The target was the molybdopterin synthase sulfur carrier subunit from Bacteroidota, a small protein that delivers sulfur during molybdenum cofactor biosynthesis. Its site consisted mainly of β-strands, with a hydrophobic patch bordered by polar residues. All structures and outcomes were computed by modelling, and none was measured in an assay.

Target sequence: MAIEIVAFGKISEVTGTGLQAEGPDTTEALQQWLHNRYPALQQMRYCIAVNQQIVNSHIPLPDGAQVALLPPFSGG

Starting nanobody (VHH) sequence: QVQLVESGGGLVQPGRSLRLSCAASGYTISKRIAAWYRQAPGKQRELVASIFSNGFTVYADSVKGRFTISRDNGKNTVYLQMNSLKPEDTAVYYCNVAVNTYWGQGTQVTVSS

The predicted pose of the binder on its target:
């Protein structure tokens, strides 16, 4: 089952608002998949959210994972 | 065979509320992302809100605090509660299920005095 991805903010101007990915099975693999397809992402700050949590480490992505690409947080 | 049918649009005054519904048939929506998009005349279609299968929701900055996406899996239906409506919210609203796969035909929302 493909990974479903939604993107918000400036990220969506590069990737579009919705994507599906086949193959990535970790957040590291997903980031590489994204950077291969959208090289401009390497020059941008963004967050990957899986299961309502921003991910700052490499974790497994189960079959059919659902992912949001979000702008980085501003400090408060 | 898959149909998404939006309803609940209309003409309302600023500050009022509307609730949009998207009823799905021919496809069970519970395990896929559902989303609402909108497109104003002369503008690109924009993502407004998404709801994940586990209930996680994400919103565009322009609607945070005013709009709420929800889903009733028993009725196979996605909702958008739109509060404190502004003229800038005027658009055709589209339901999407399974990221870019299934789309409704849209429902018009017009906010004006």
């Amino acid at each position: 089952m493909a990974i479903e991805i939604v993107a918000f903010g400036k990220i969506s101007e590069v990737t579009g608002t919705g994507l599906q990915a086949e193959g990535p099975d970790t957040t590291e693999a997903l980031q590489q998949w994204l950077h291969n397809r959208y090289p401009a992402l390497q020059q941008m700050r963004y967050c990957i959210a899986v299961n309502q949590q921003i991910v700052n480490s490499h974790i497994p992505l189960p079959d059919g994972a659902q992912v949001a690409l979000l702008p980085p947080f501003s400090g408060g | 065979q898959v149909q998404l049918v939006e309803s609940g649009g209309g003409l309302v005054q600023p500050g009022r509320s509307l609730r949009l519904s998207c009823a799905a048939s021919g496809y069970t929506i519970s395990k896929r992302i559902a989303a609402w998009y909108r497109q104003a005349p002369g503008k690109q279609r924009e993502l407004v809100a998404s709801i994940f299968s586990n209930g996680f929701t994400v919103y565009a900055d322009s609607v945070k605090g005013r709009f709420t996406i929800s889903r009733d899996n028993g009725k196979n239906t996605v909702y958008l509660q739109m509060n404190s409506l502004k003229p800038e919210d005027t658009a055709v609203y589209y339901c999407n299920v399974a990221v870019n796969t299934y789309w409704g035909q849209g429902t018009q929302v017009t906010v004006s005095s």

Numbering ran sequentially along each chain. Initially, the binder's CDR1 met target Glu4, Val6 and Gln66, CDR2 covered the patch around target Val6, Phe8 and Ala68, and CDR3 lay along target Gly18 to Gln20. Each round applied replacements to the working design, the best binder so far, and they were kept only if predicted affinity rose.

Round 1 introduced Phe52→Tyr, Phe56→Ser and Ala98→Arg, and predicted affinity fell sharply. In CDR2, Phe52 had rested against target Val6, Gln66, Val67 and Ala68, and Phe56 against target Gln52; the CDR3 Ala98 backbone had hydrogen-bonded to target Gln20. Added polarity may have suited the patch poorly, but the variant could not be placed reliably.

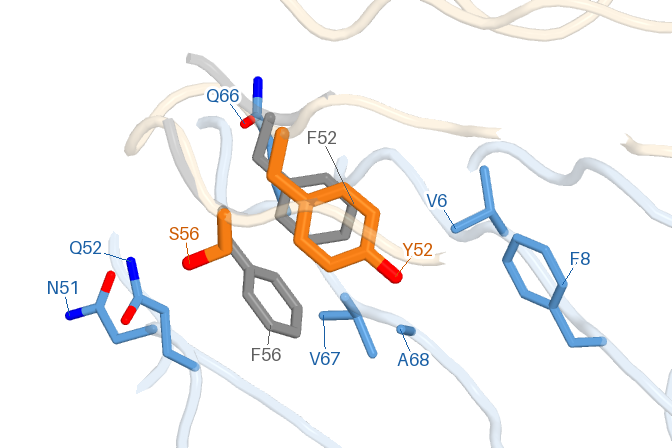
Phe52→Tyr and Phe56→Ser are overlaid on the earlier pose near target Val6, Gln52 and Ala68, with old side chains gray, new ones orange and target residues blue. These views use one predicted model apiece and draw its polar contacts as dashes; some don't hold up in repeat predictions, and the text doesn't count them.

In round 2, Arg32→Gly, Asn54→Trp and Val99→Trp greatly lowered predicted affinity. Arg32 had formed a salt bridge with target Glu4, while Val99 had fitted among target Glu4, Gly18, Leu19 and Gln20. Tryptophan may have been too bulky there, although no dependable complex emerged to show it.

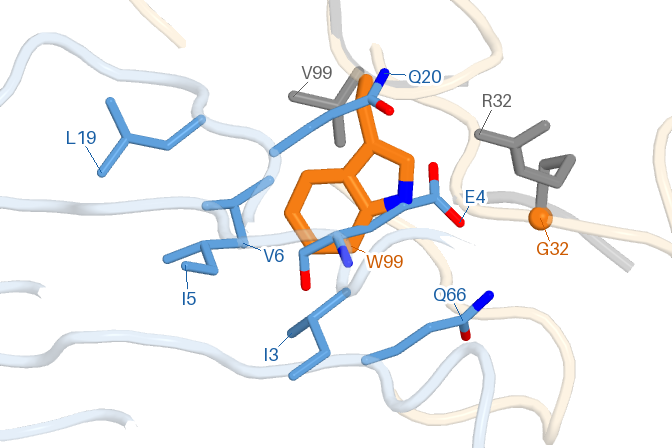
Val99→Trp and Arg32→Gly are overlaid on the earlier pose near target Glu4, Leu19 and Gln20.

Round 3 combined Arg32→Asp, Phe56→Val and Tyr59→Ser, with a steep fall in predicted affinity. Aspartate could have repelled target Glu4, and valine offered less surface to target Gln52. The binding geometry remained uncertain.

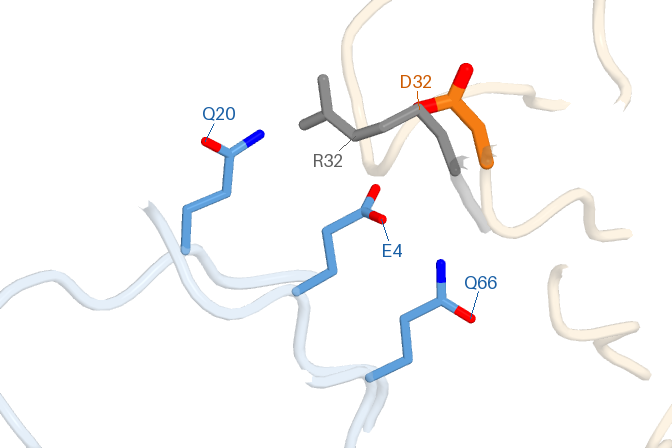
Arg32→Asp is shown with target Glu4, Gln20 and Gln66.

Arg32→Lys, Ile33→Val and Phe56→Trp, in round 4, left predicted affinity about level and were not kept. Trp56 reached target Ala49 and Ala68 as well as Gln52. However, Lys32 touched target Glu4 without a salt bridge, Val33 no longer reached target Val6, and framework contacts with target Thr17 were lost. Gains and losses may have cancelled.

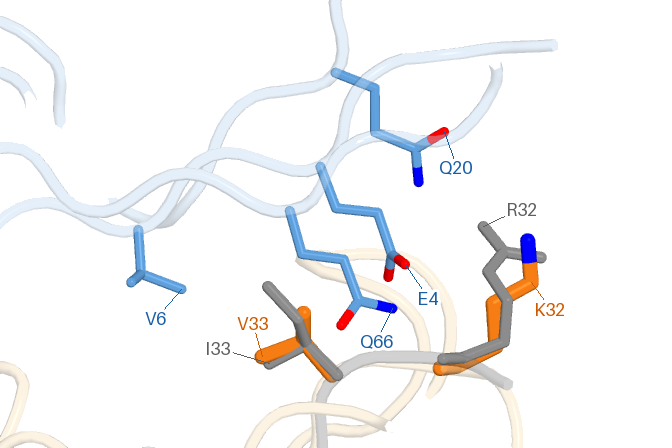
Ile33→Val and Arg32→Lys appear beside target Glu4, Val6 and Gln66.

Round 5 tried Arg32→Ser, Tyr59→Asn and Thr101→Lys; predicted affinity was essentially unchanged, and the working design stood. The salt bridge to target Glu4 disappeared, as did hydrogen bonds from binder Thr101 and Ala98 to target Gln20. These interactions seemed dispensable, perhaps because water competes for such polar partners.

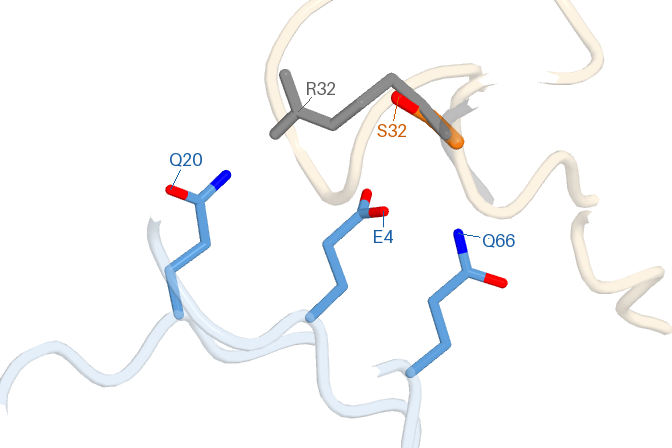
Arg32→Ser is drawn with target Glu4, Gln20 and Gln66.

With Arg32→Lys, Phe56→Trp and Tyr59→Thr in round 6, predicted affinity rose, and this became the working design. The broad indole of Trp56 again covered target Ala49, Gln52 and Ala68. Thr59 only grazed target Phe8, but neighbouring binder Ala60 now settled against that ring. Because round 4 shared the first two replacements, the difference lay in retaining Ile33, introducing Thr59, or both.

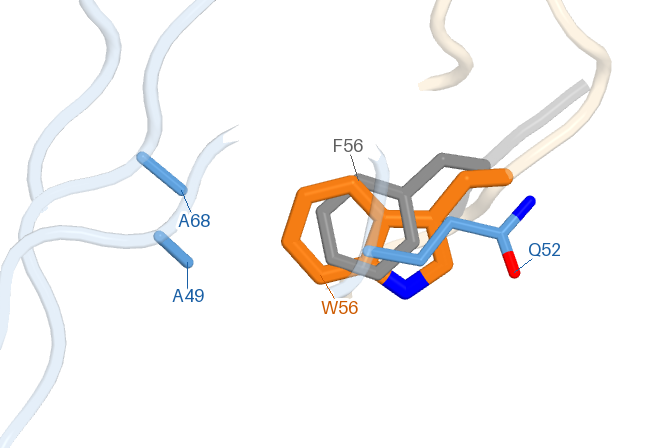
Phe56→Trp is shown with target Ala49, Gln52 and Ala68.

Round 7 made Ser50→Val, Ser53→Gly and Trp56→Gly in CDR2, and predicted affinity fell. Val50 gained contact with target Val6 and Phe8, but the glycines removed the indole packing and a side-chain hydrogen bond to target Gln66. CDR1 also lost contacts with target Glu4 and Val6, and these losses apparently outweighed the gains.

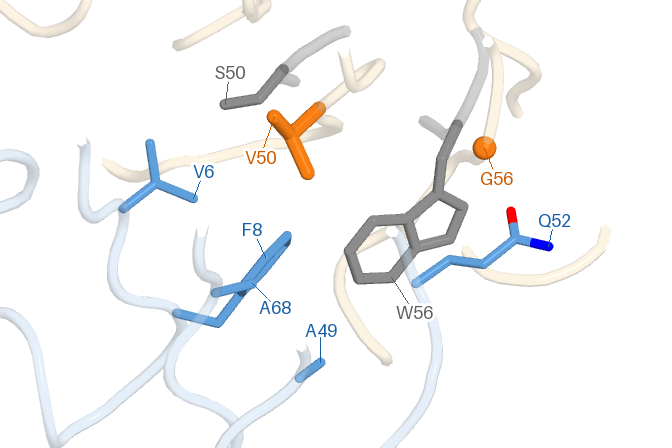
Trp56→Gly and Ser50→Val appear with target Val6, Phe8, Ala49, Gln52 and Ala68.

Ile33→Tyr, Phe52→Val and Val58→Leu brought a large drop in predicted affinity in round 8. The original residues had together covered target Val6, Phe8 and Ala68. Resizing all three probably spoiled that fit, though the model found no reliable arrangement.

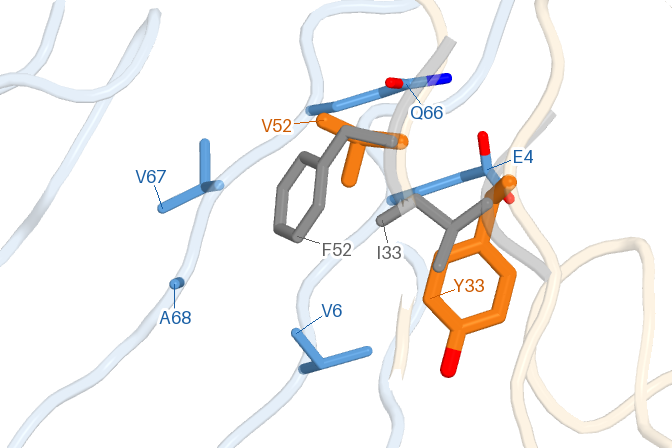
Ile33→Tyr and Phe52→Val are overlaid on the earlier pose near target Glu4, Val6 and Gln66.

In round 9, after Ile33→Val, Ser50→Thr and Val99→Ile, predicted affinity fell steeply. Thr50 reached target Val6, but Val33 scarcely met the target, and the backbone hydrogen bonds from binder positions 31, 33 and 99 vanished. Even changes of one carbon apiece could apparently disturb backbone alignment.

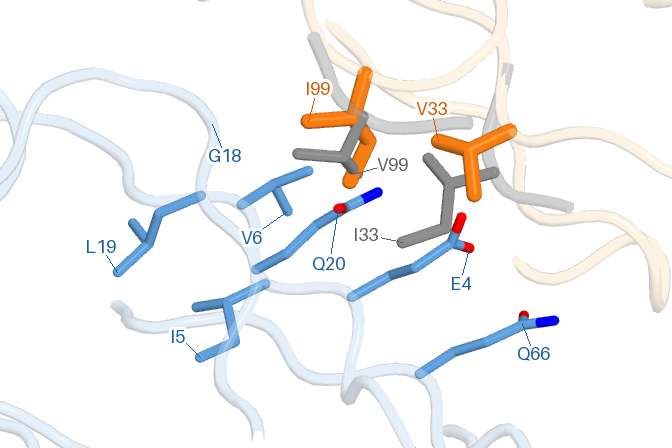
Val99→Ile and Ile33→Val are drawn with target Glu4, Val6, Gly18 and Gln20.

Round 10 tested Lys31→Arg, Ile33→Thr and Val99→Leu, giving much lower predicted affinity. Arg31 made no lasting contact, Thr33 hydrogen-bonded to target Glu4 but lacked isoleucine's packing, and Leu99 lost the backbone bonds to target Glu4 and Gln20. New CDR2 contacts evidently did not compensate.

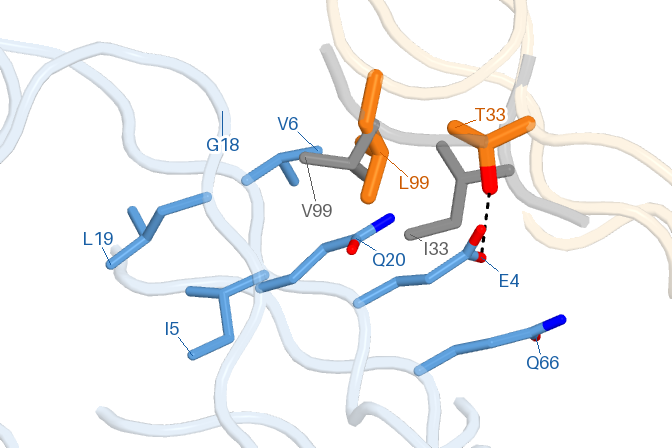
Val99→Leu and Ile33→Thr are shown with target Glu4, Val6, Leu19 and Gln20.

Ser53→Arg, Asn54→Ser and Asn100→Leu raised predicted affinity in round 11 and were carried forward. Arg53 kept the backbone bond to target Gln66, lay against that residue and reached the backbone of target Gly64 with a hydrogen bond, as its long, polar-tipped side chain allows. Ser54 had no stable partner, and Leu100 touched target Gly18 without asparagine's hydrogen bond. Binder Val99 lost its backbone bond to target Glu4. Arg53 was a plausible contributor, but its effect was not isolated.

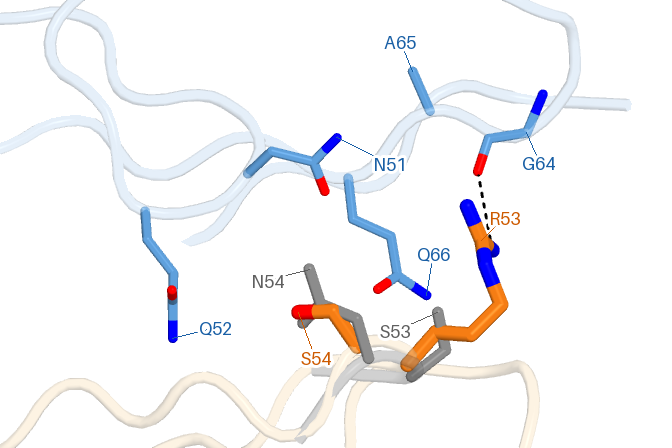
Ser53→Arg and Asn54→Ser appear beside target Gln52, Gly64 and Gln66.

Round 12 applied Arg53→Ser, Val99→Leu and Leu100→Asn, and predicted affinity dropped far below that of the working design. The bond to target Gly64 was gone, and neither Leu99 nor Asn100 sat closely against target Gly18. Loosening in both CDR2 and CDR3 was a likely cause.

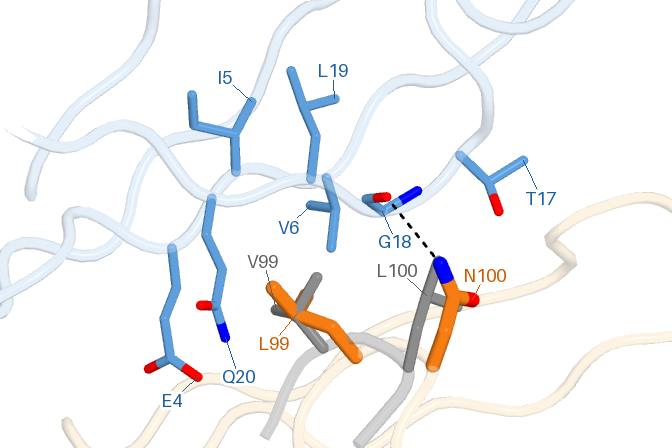
Val99→Leu and Leu100→Asn are drawn with target Glu4, Gly18, Leu19 and Gln20.

With Ala34→Pro, Arg53→Ser and Leu100→Asn in round 13, predicted affinity fell heavily, and no trustworthy complex was obtained. Ala34 had made no steady contact, but proline lacks an amide hydrogen and could have distorted the backbone beside binder Ile33. The arginine that reached target Gly64 was also absent.

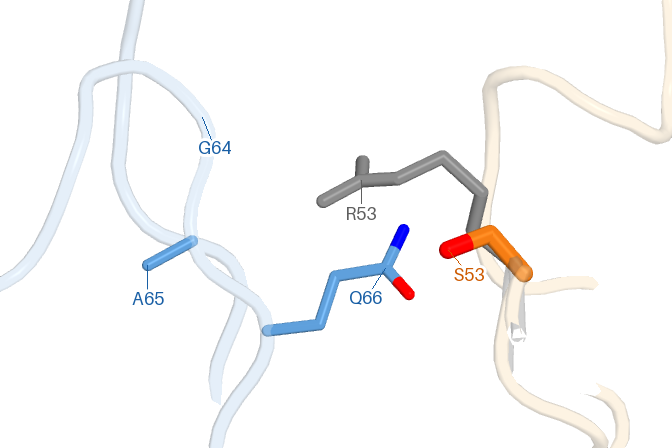
Arg53→Ser is overlaid on the earlier pose near target Gly64, Ala65 and Gln66.

Round 14 comprised Ser50→Thr, Thr59→Gln and Ala98→Leu, and the fall in predicted affinity was large. Leu98 traded a backbone bond to target Gln20 for contact with target Glu4 and Gly18. Binder Val99 lost target Gly18 and CDR1 lost contacts with target Gln66, suggesting that the added bulk shifted the binder.

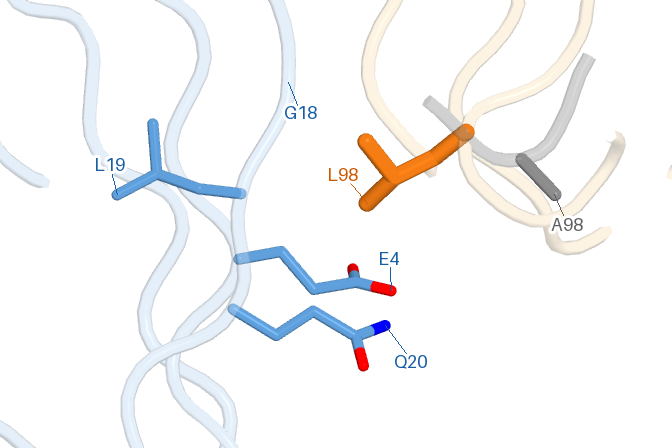
Ala98→Leu is shown near target Glu4, Gly18 and Gln20, with the old binder overlaid on the new pose.

In round 15, Ile33→Val, Thr59→Tyr and Val99→Leu lowered predicted affinity. Val33 fell short of target Val6 and Gln66, and Leu99 missed target Gly18 and Leu19. New polar links, from Arg53 to target Glu4 and from Ser54 to target Gln66, seemed unable to make up for that packing.

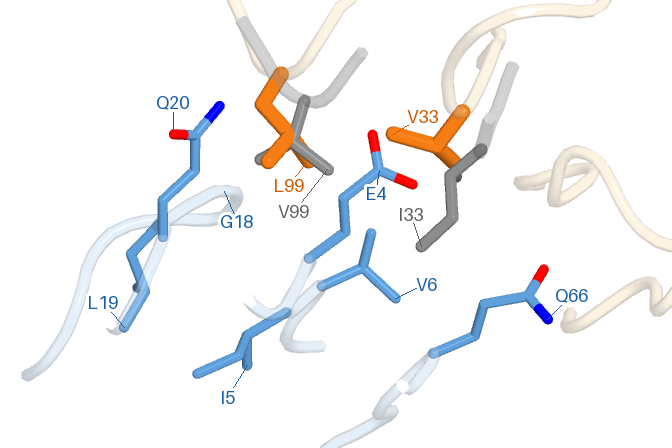
Val99→Leu and Ile33→Val appear with target Glu4, Val6, Gly18 and Gln66.

Round 16 introduced Ile33→Tyr, Leu100→Gly and Thr101→Ser; predicted affinity fell sharply. Tyr33 retained only target Val6, both new CDR3 residues lacked stable contacts, and framework Tyr37 and Leu47 lost interactions with target Thr17. The bulky ring, the trimmed CDR3 side chains or both could have been responsible.

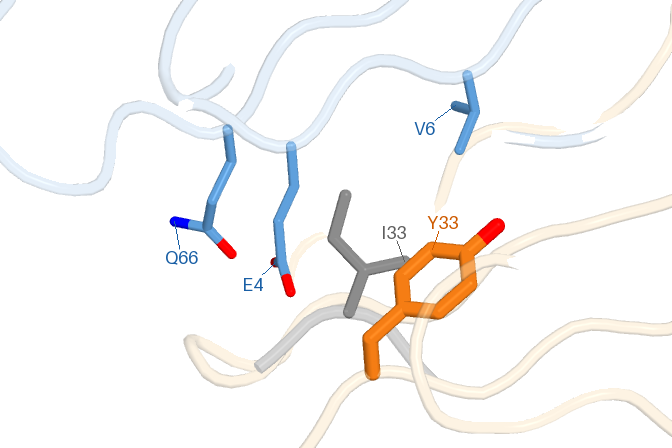
Ile33→Tyr is drawn with target Glu4, Val6 and Gln66.

Lys32→Gly, Phe52→Ile and Thr101→Ser, in round 17, cut predicted affinity severely and left the binder's placement unresolved. Positions 32 and 101 had tolerated other replacements in round 5, so loss of the ring over target Val6, Gln66 and Val67 was a reasonable suspect, although glycine might also have loosened CDR1.

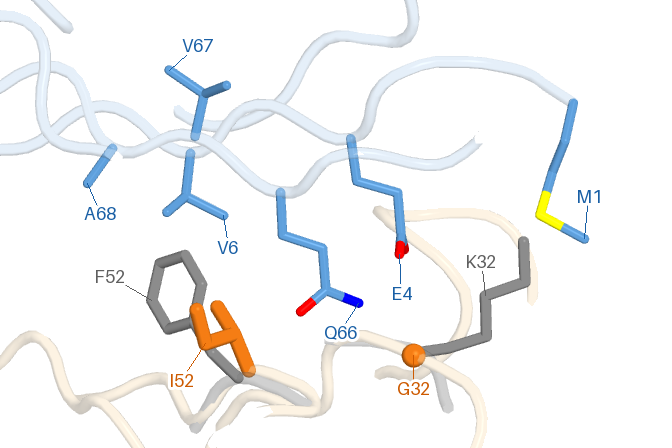
Phe52→Ile and Lys32→Gly are overlaid on the earlier pose near target Glu4, Val6, Gln66 and Val67.

Round 18 combined Ile33→Val, Arg53→Ser and Thr59→Tyr, and predicted affinity fell. Val33 lost target Val6, while Ser53 hydrogen-bonded to target Gln66 but did not reach target Gly64. Tyr59, like threonine, only brushed target Phe8, so the two shortened side chains offered the likelier explanation.

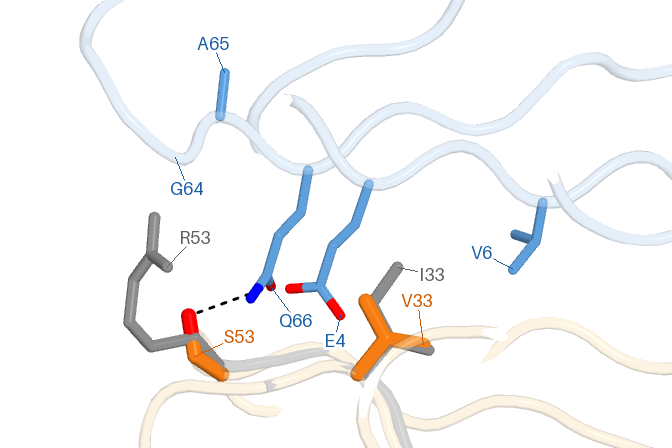
Ile33→Val and Arg53→Ser are shown with target Glu4, Val6, Gly64 and Gln66.

The best design overall was that of round 11, carrying Arg32→Lys, Ser53→Arg, Asn54→Ser, Phe56→Trp, Tyr59→Thr and Asn100→Leu. Its predicted affinity was far above that of the starting nanobody, and its interface was modelled with confidence.

Final sequence: QVQLVESGGGLVQPGRSLRLSCAASGYTISKKIAAWYRQAPGKQRELVASIFRSGWTVTADSVKGRFTISRDNGKNTVYLQMNSLKPEDTAVYYCNVAVLTYWGQGTQVTVSS

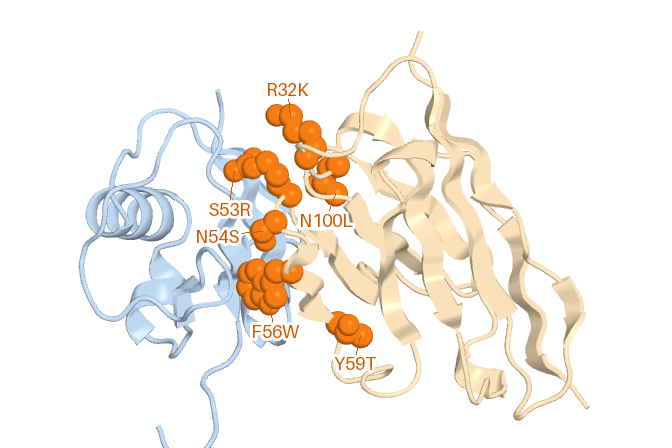
The whole final complex is shown with the target pale blue, the binder pale orange and side chains that differ from the start as orange spheres.

Taken together, the predictions favored closely fitted hydrophobic side chains on the binder: Ile33 against target Glu4, Val6 and Gln66, Phe52 over target Val6, Gln66 and Val67, and Val99 beside target Gly18 to Gln20. Backbone hydrogen bonds from binder positions 31, 33 and 98 flanked this core, while Tyr37, Leu47, Val58 and Ala60 covered target Phe8 and Thr17. The preferred combinations added a large aromatic at binder position 56, a long hydrogen-bond donor at 53 and leucine at 100, and needed no salt bridge from 32. Although grouped replacements left individual effects uncertain, the predictions argued against reshaping positions 33, 52 and 99, enlarging Ala98, shrinking position 56, or giving up close packing in exchange for polar contacts.